# Substitutions in a nanobody directed at dual specificity protein phosphatase 26

The target is the tyrosine-protein phosphatase domain of human dual specificity protein phosphatase 26: NHADEVWPGLYLGDQDMANNRRELRRLGITHVLNASHSRWRGTPEAYEGLGIRYLGVEAHDSPAFDMSIHFQTAADFIHRALSQPGGKILVHCAVGVSRSATLVLAYLMLYHHLTLVEAIKKVKDHRGIIPNRGFLRQLLALDRRLRQ

The starting binder is a nanobody (VHH): EVQLVESGGGLVQPGGSLRLSCAASGFNFGIRVMSWVRQAPGKGLEWIGRISFFGITAYNPSLKSLVTISRDNSKNTLYLQMNSLRAEDTATYYCARTILKIGEDGYYPFEFDYWGQGTTVTVSS

Predicted starting complex, target first:
């Protein structure tokens, strides 16, 4: 629906889910990663009352944007969230899924040693994984570096 | 253990060129963002630029025309090419492993978790 569990404790969702205080509480979300953060808006106020840890990365959904600068930071945050007892994380964009899916795939490759193909298969298309062509090239480059 | 070792510094005449190297070990260099930073005598740190593992660069706008950052992932080496050097480019030059902290509090997005010891460049007539 508005969020799908694509890996144990790891949710891919949309902005409506990220804004839905009741659903975040119901799912037990402890961390939010916003893959489309605007640096001038700060942390959403709704999260402070829920004890939710927040990370925003500034990214444009454009093949020319270098998403790879965020791979390690995002992967570390996801890993930290999922390593805590009861930790659950929502990874989302304001629009679309390209940026958020890219960061989730990078996480699976960095921390669970999946190839890009394996990571895509694990996340599967019921959430509509659609990294743009440039992000796919960056993920392929990561895949090659990790195989060395 | 993470090590970053800069080399290639020295004395150069104004208008000259110099290429600095940074040998990396103890981590997977091929997937990390790297930066060059310099410190002129009596001055604070000045970020020169960064390069992603994918090879895309970003530069301090004031230095963009004077420098080029590149990397050779097969040799675990980061490079800084400097051209048309001036006396004001005299500084100690450091390579640093870079983490971008974007989305927190709105402040500067870079954090450098490991640094080299630096290599000194002197530009004098």
């Amino acid at each position: 629906n508005h969020a799908d569990e694509v890996w144990p404790g790891l949710y891919l969702g949309d902005q409506d889910m990220a804004n839905n205080r009741r659903e975040l509480r119901r799912l037990g979300i402890t961390h939010v990663l916003n893959a489309s953060h605007s640096r001038w808006r700060g942390t959403p106020e709704a999260y402070e009352g829920l004890g939710i840890r927040y990370l925003g990365v500034e990214a444009h959904d454009s093949p020319a944007f270098d998403m790879s600068i965020h791979f390690q930071t995002a992967a570390d945050f996801i890993h930290r969230a999922l390593s805590q007892p009861g930790g659950k994380i929502l990874v989302h964009c304001a629009v679309g899924v390209s940026r958020s899916a890219t960061l989730v795939l990078a996480y699976l490759m960095l921390y669970h040693h999946l190839t890009l193909v394996e990571a895509i298969k694990k996340v599967k298309d019921h959430r509509g994984i659609i990294p743009n062509r440039g992000f796919l090239r960056q993920l392929l480059a990561l895949d090659r570096r990790l195989r060395q | 253990e993470v090590q970053l070792v800069e080399s290639g510094g020295g004395l150069v005449q104004p208008g000259g060129s110099l290429r600095l190297s940074c040998a990396a070990s103890g981590f997977n260099f091929g997937i990390r963002v790297m930066s060059w930073v310099r410190q002129a005598p009596g001055k604070g740190l000045e970020w020169i630029g960064r390069i992603s593992f994918f090879g895309i660069t970003a530069y301090n706008p004031s230095l963009k025309s004077l420098v080029t950052i590149s990397r050779d992932n097969s040799k675990n080496t980061l490079y800084l090419q400097m051209n048309s050097l001036r006396a004001e480019d005299t500084a100690t030059y450091y390579c640093a492993r870079t983490i971008l902290k974007i989305g927190e509090d709105g402040y500067y997005p870079f954090e450098f978790d490991y640094w080299g010891q630096g290599t000194t460049v002197t530009v004098s007539s």

Residues are numbered sequentially along each chain, not by an antibody scheme. The effect of each substitution is inferred from a predicted complex, so structures and outcomes alike are computed rather than measured.

The starting site is mostly helical. From CDR2, binder Phe53 rests among target Ser68, Phe71, Ala141, Leu142 and Arg145, while binder Ser52 hydrogen-bonds to Asp66 in a target loop. In CDR1, binder Ile31 lies against target Leu142, Arg145 and Leu146, and binder Arg32 and Val33 meet target Gln72 and Ile69, respectively. CDR3 reaches target Ile69 and Thr73 through binder Leu100. Each candidate is made from, and compared with, the best design so far, called the baseline.

1. F54Y+Y108A outperforms the starting design in silico. In CDR2, Tyr54 keeps the phenylalanine's packing against target Gln138 and Ala141 but loses target Arg137. In CDR3, Tyr108 has no consistent partner, whereas the much smaller Ala108 grazes target Leu55. Binder Asp105 also gains a backbone hydrogen bond to target Thr43. This candidate alone cannot show which substitution matters, and both pass into the new baseline.

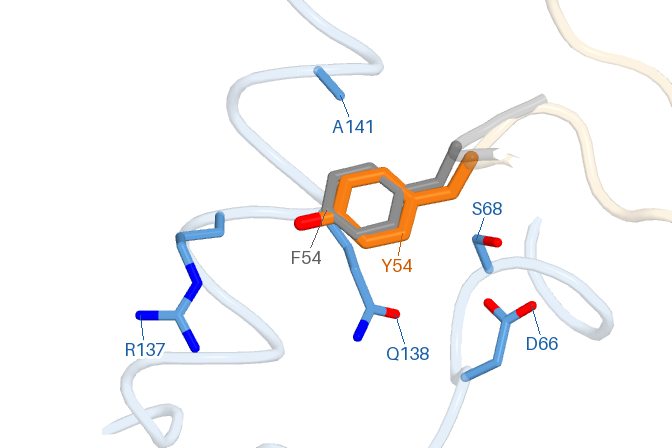
F54Y beside target Asp66, Ser68, Arg137, Gln138 and Ala141, with the old side chain gray, the new one orange and target residues blue. Dashes in these pictures mark polar contacts in a single prediction; the text counts only contacts that most of the models share.

2. I102V ranks about level with the baseline and is not kept. In CDR3, Ile102 packs against target Leu55 and Phe77, while valine, one carbon smaller, sits on Gly56 and Val57 of the target strand. A backbone hydrogen bond from binder Gly103 to target His37 appears as the one to target Thr43 goes. The loop seems to trade one set of contacts for a comparable one.

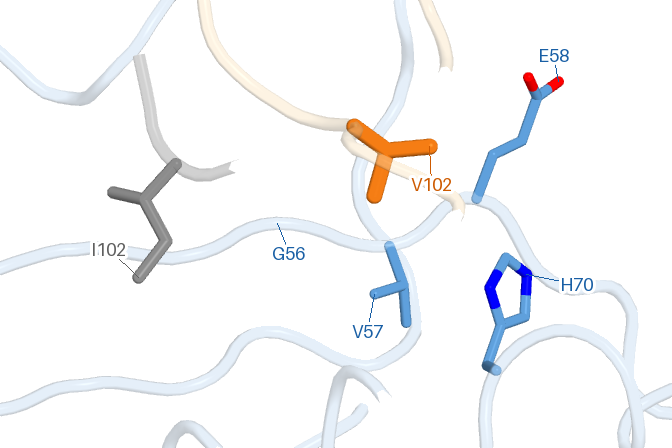
I102V near target Gly56, Val57, Glu58 and His70, with the old binder laid onto the new pose.

3. Y54F, a reversion, leaves the ranking essentially unchanged. Binder Phe54 recovers target Arg137 and still meets target Gln138 and Ala141, so either aromatic ring appears to suit this helix. Because this candidate differs from the start only by Y108A, the earlier gain probably comes from removing the bulky binder Tyr108. The baseline retains Tyr54.

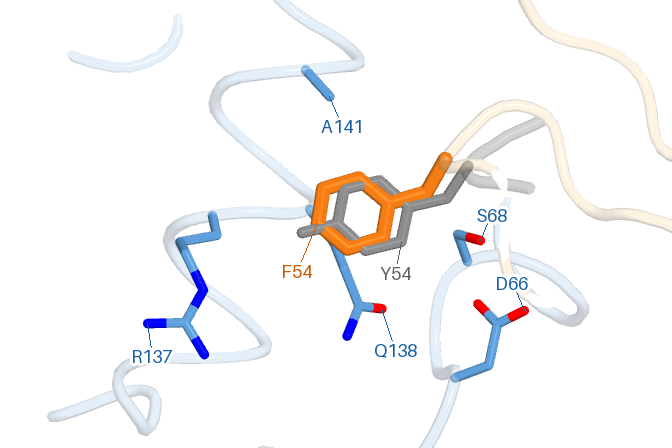
Y54F beside target Asp66, Ser68, Arg137, Gln138 and Ala141.

4. With G30S, the predicted effect is negative. In CDR1, Gly30 only brushes target Arg145, whereas serine packs against it and forms a backbone hydrogen bond. Elsewhere, however, binder Val33 loses target Ile69, framework Asn73 loses target Arg145, and binder Asp105 approaches the like-charged target Glu48. These costs may outweigh the new contacts, and glycine stays.

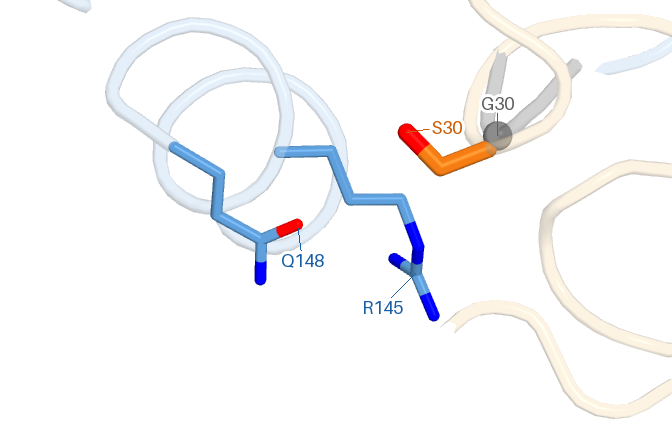
G30S with target Arg145 and Gln148.

5. V33R ranks far worse than the baseline and is discarded. Binder Val33 makes a compact hydrophobic contact with target Ile69, but with arginine the nanobody cannot be placed reliably, so no new contacts can be read. A long, charged side chain plausibly fits poorly against this nonpolar spot.

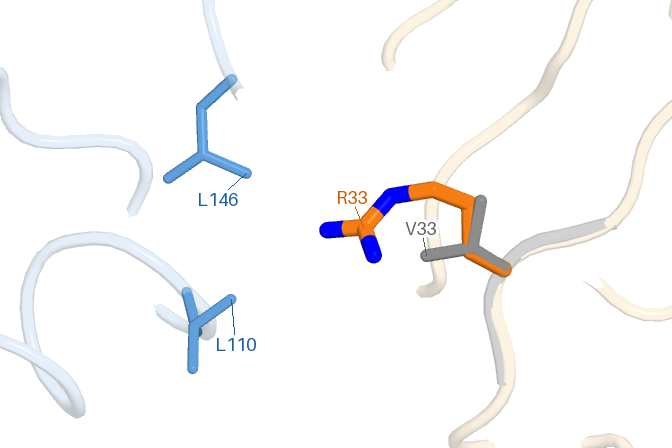
V33R with target Leu110 and Leu146, the old binder superimposed on the new pose.

6. S52D underperforms by a wide margin in silico. The hydroxyl-bearing binder Ser52 hydrogen-bonds to target Asp66, and the aspartate candidate has no dependable predicted arrangement. The likely reason is that a carboxylate cannot donate that bond and instead sets one negative charge against another. Serine is retained.

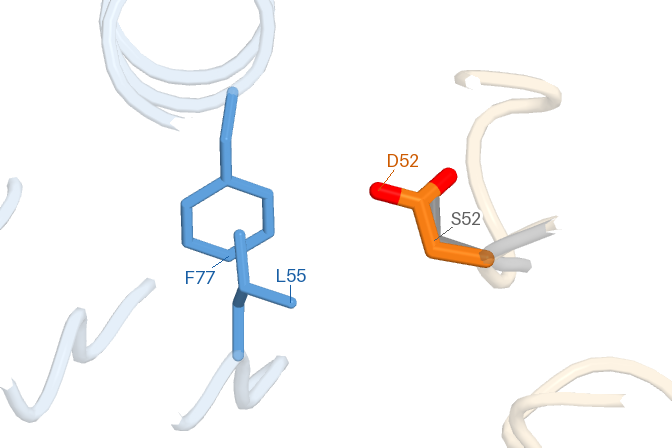
S52D with target Leu55 and Phe77, the old binder laid onto the new pose.

7. For F53D+I102D, the predicted effect is strongly negative. In the baseline, binder Phe53 contacts target Ser68, Phe71, Ala141 and Leu142, and binder Ile102 covers target Leu55 and Phe77. With two aspartates, the position of the nanobody becomes uncertain. Burying charge on these largely nonpolar patches is probably costly, although the loss cannot be divided between the substitutions. Neither is carried forward.

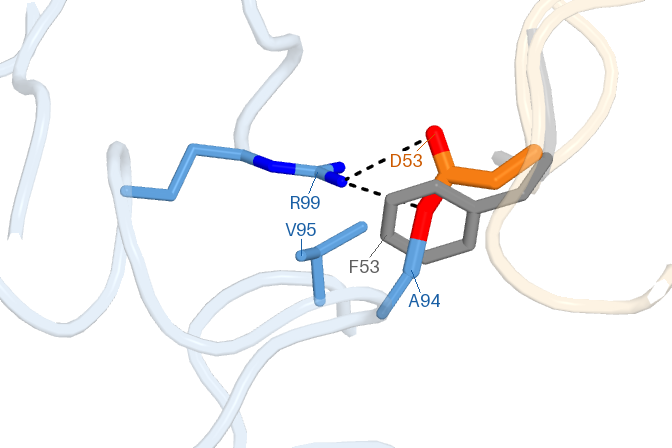
F53D with target Ala94, Val95 and Arg99, the old binder overlaid on the new pose.

8. I99N performs much like the baseline in silico. In CDR3, Ile99 makes only glancing contact with target Thr73, and asparagine similarly skims target Gln72, Thr73 and Asp76. Neighbouring loop residues exchange several partners without evident net benefit. A polar side chain seems tolerable beside this polar helix face, but the baseline keeps isoleucine.

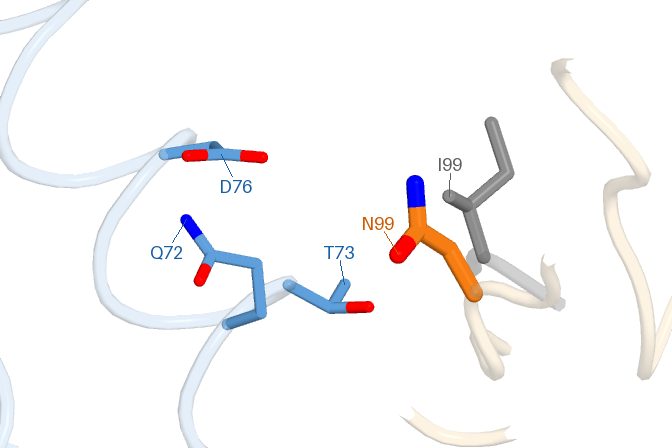
I99N beside target Gln72, Thr73 and Asp76.

9. L100G ranks better and joins the baseline. Binder Leu100 packs against target His70 and Thr73 and makes a backbone hydrogen bond to the latter; glycine keeps only the hydrogen bond. The contacts do not explain why less packing helps. One possibility is that glycine lets CDR3 adopt a less strained conformation.

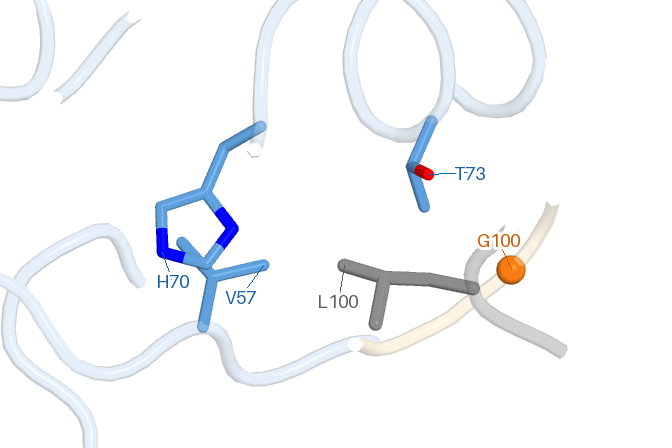
L100G near target Val57, His70 and Thr73.

10. I102V, now made alongside binder Gly100, underperforms in silico. Binder Ile102 has no persistent contact in this baseline, and valine gains one with target Leu55, but the nanobody shifts. Although new hydrogen bonds form to target Ile69, Gln138 and Arg145, binder Ser52 and Ile56 both lose target Asp66, and binder Gly100 loses its bond to target Thr73. Those losses may account for the result. Isoleucine stays, and a substitution that is neutral in one background proves unfavorable in another.

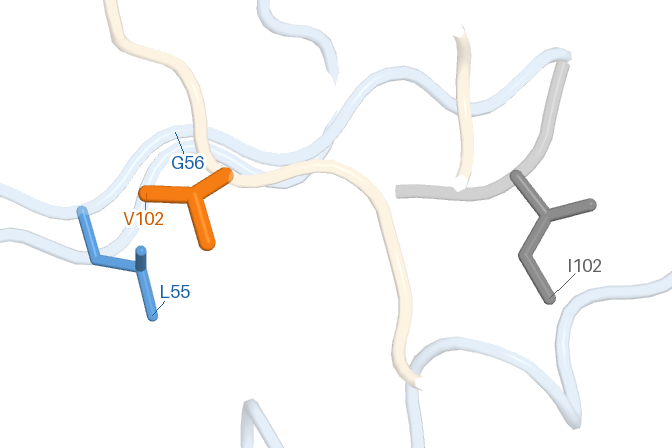
I102V near target Leu55 and Gly56, with the old binder superimposed on the new pose.

11. A58S ranks worse and is dropped. Neither alanine nor serine at this CDR2 position holds a contact with the target, so any effect is presumably indirect. In CDR3, Glu104 gains a salt bridge to target Arg53 and Phe110 meets target His70, while binder Asp105 comes near the negative target Glu48. These mixed changes offer no clear explanation.

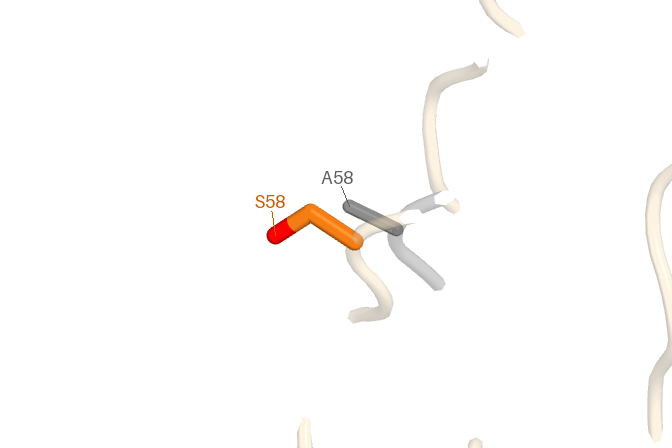
A58S, with no target residue close enough to be drawn.

12. The predicted effect of P109E is large and positive. In CDR3, Pro109 has no regular partner on the target, whereas glutamate just reaches Arg39 in a target loop. The opposite charges suit each other, but so slight a contact hardly explains the size of the gain. Removing proline's backbone constraint may also help the loop settle. Glu109 enters the baseline.

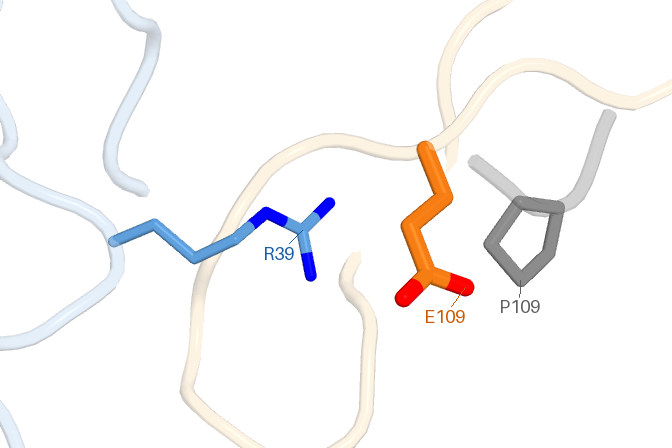
P109E near target Arg39, with the old binder laid onto the new pose.

13. I102D, this time on its own, ranks worse than the baseline. Here binder Ile102 again lies on target Leu55 and Phe77, and aspartate exchanges that packing for salt bridges with target Arg53 and Arg80. The ion pairs apparently fail to repay the lost hydrophobic contact, perhaps because charged groups already interact well with water. Isoleucine is kept.

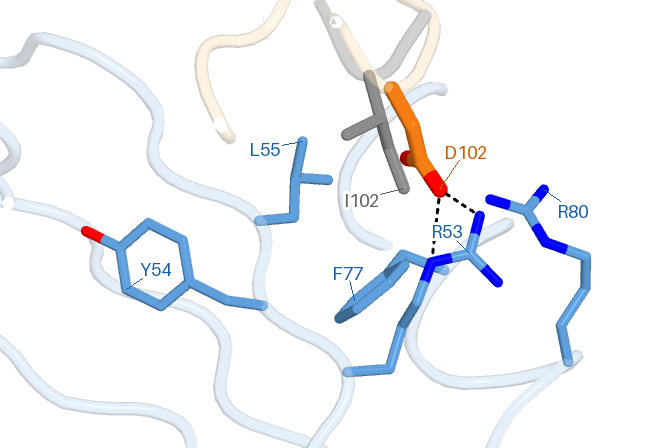
I102D among target Arg53, Tyr54, Leu55, Phe77 and Arg80.

14. D105S has a roughly neutral predicted effect and is not adopted. In CDR3, Asp105 lightly touches target Arg39 and Pro44. Serine keeps only the faint contact with the proline, and binder Tyr107 loses its packing against target Arg39. The negative charge at binder position 105 thus seems to contribute little.

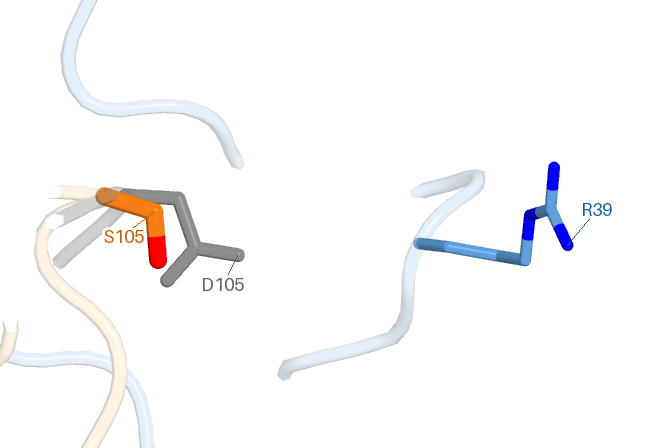
D105S beside target Arg39.

15. I99L underperforms the baseline in silico and is set aside. Binder Ile99 now packs against both target Gln72 and Thr73, while leucine reaches only the glutamine. Binder Arg32 also loses target Gln72, and binder Ile31 and Phe53 lose target Arg145. Since asparagine is tolerated here in an earlier baseline, the cause may be leucine's different branching in the present loop rather than a strict need for isoleucine.

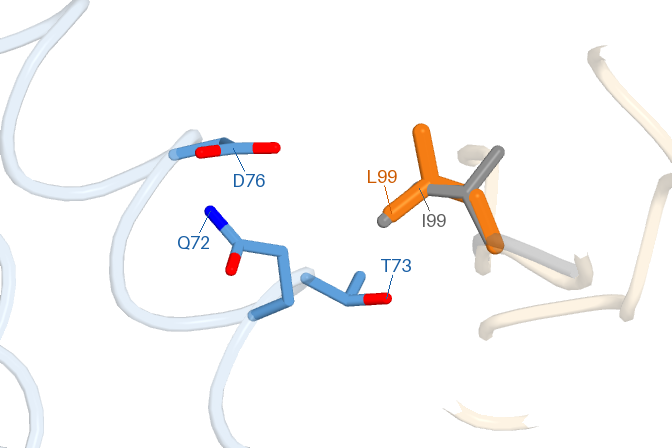
I99L beside target Gln72, Thr73 and Asp76.

The best design overall carries F54Y+L100G+Y108A+P109E and ranks far better than the start: EVQLVESGGGLVQPGGSLRLSCAASGFNFGIRVMSWVRQAPGKGLEWIGRISFYGITAYNPSLKSLVTISRDNSKNTLYLQMNSLRAEDTATYYCARTIGKIGEDGYAEFEFDYWGQGTTVTVSS

Its interface is predicted with confidence. The starting contacts of CDR1 and CDR2 are largely preserved, and in CDR3 both Gly106 and Ala108 form backbone-to-backbone hydrogen bonds with Gly56 of the target strand. Binder Tyr107 rests on target Arg39 and Glu58, and binder Phe110 on target Ile69.

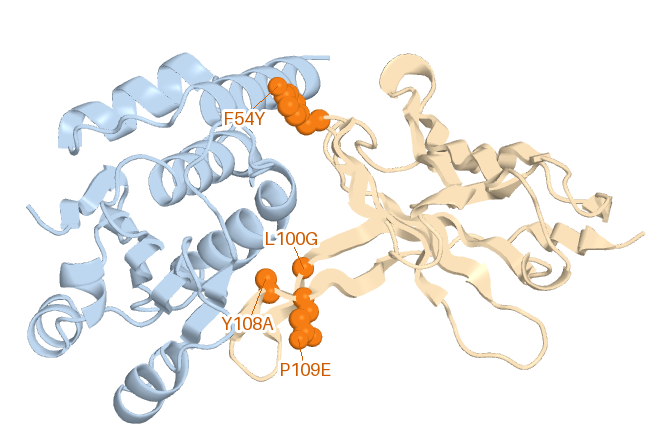
The final complex, with the target pale blue, the binder pale orange and side chains that differ from the start as orange spheres.

For this target, the predictions favor hydrophobic anchors on the binder: Phe53 against target Phe71, Ala141 and Leu142, a compact Val33 on target Ile69, and Ile102 on target Leu55 and Phe77. Binder Ile31 adds to this packing, although no candidate varies it. The predictions also favor a small hydrogen-bond donor at binder position 52, facing target Asp66, and accept either phenylalanine or tyrosine at binder position 54.

In the binder's CDR3, the preferred residues are glycine at 100, glutamate at 109 and probably alanine at 108, with backbone hydrogen bonds to target Thr73 and Gly56. Binder Gly30, Ala58 and Ile99 are best left as they are. Above all, the predictions argue against putting charge on the hydrophobic anchors, even where salt bridges can form, and against an acidic side chain opposite target Asp66.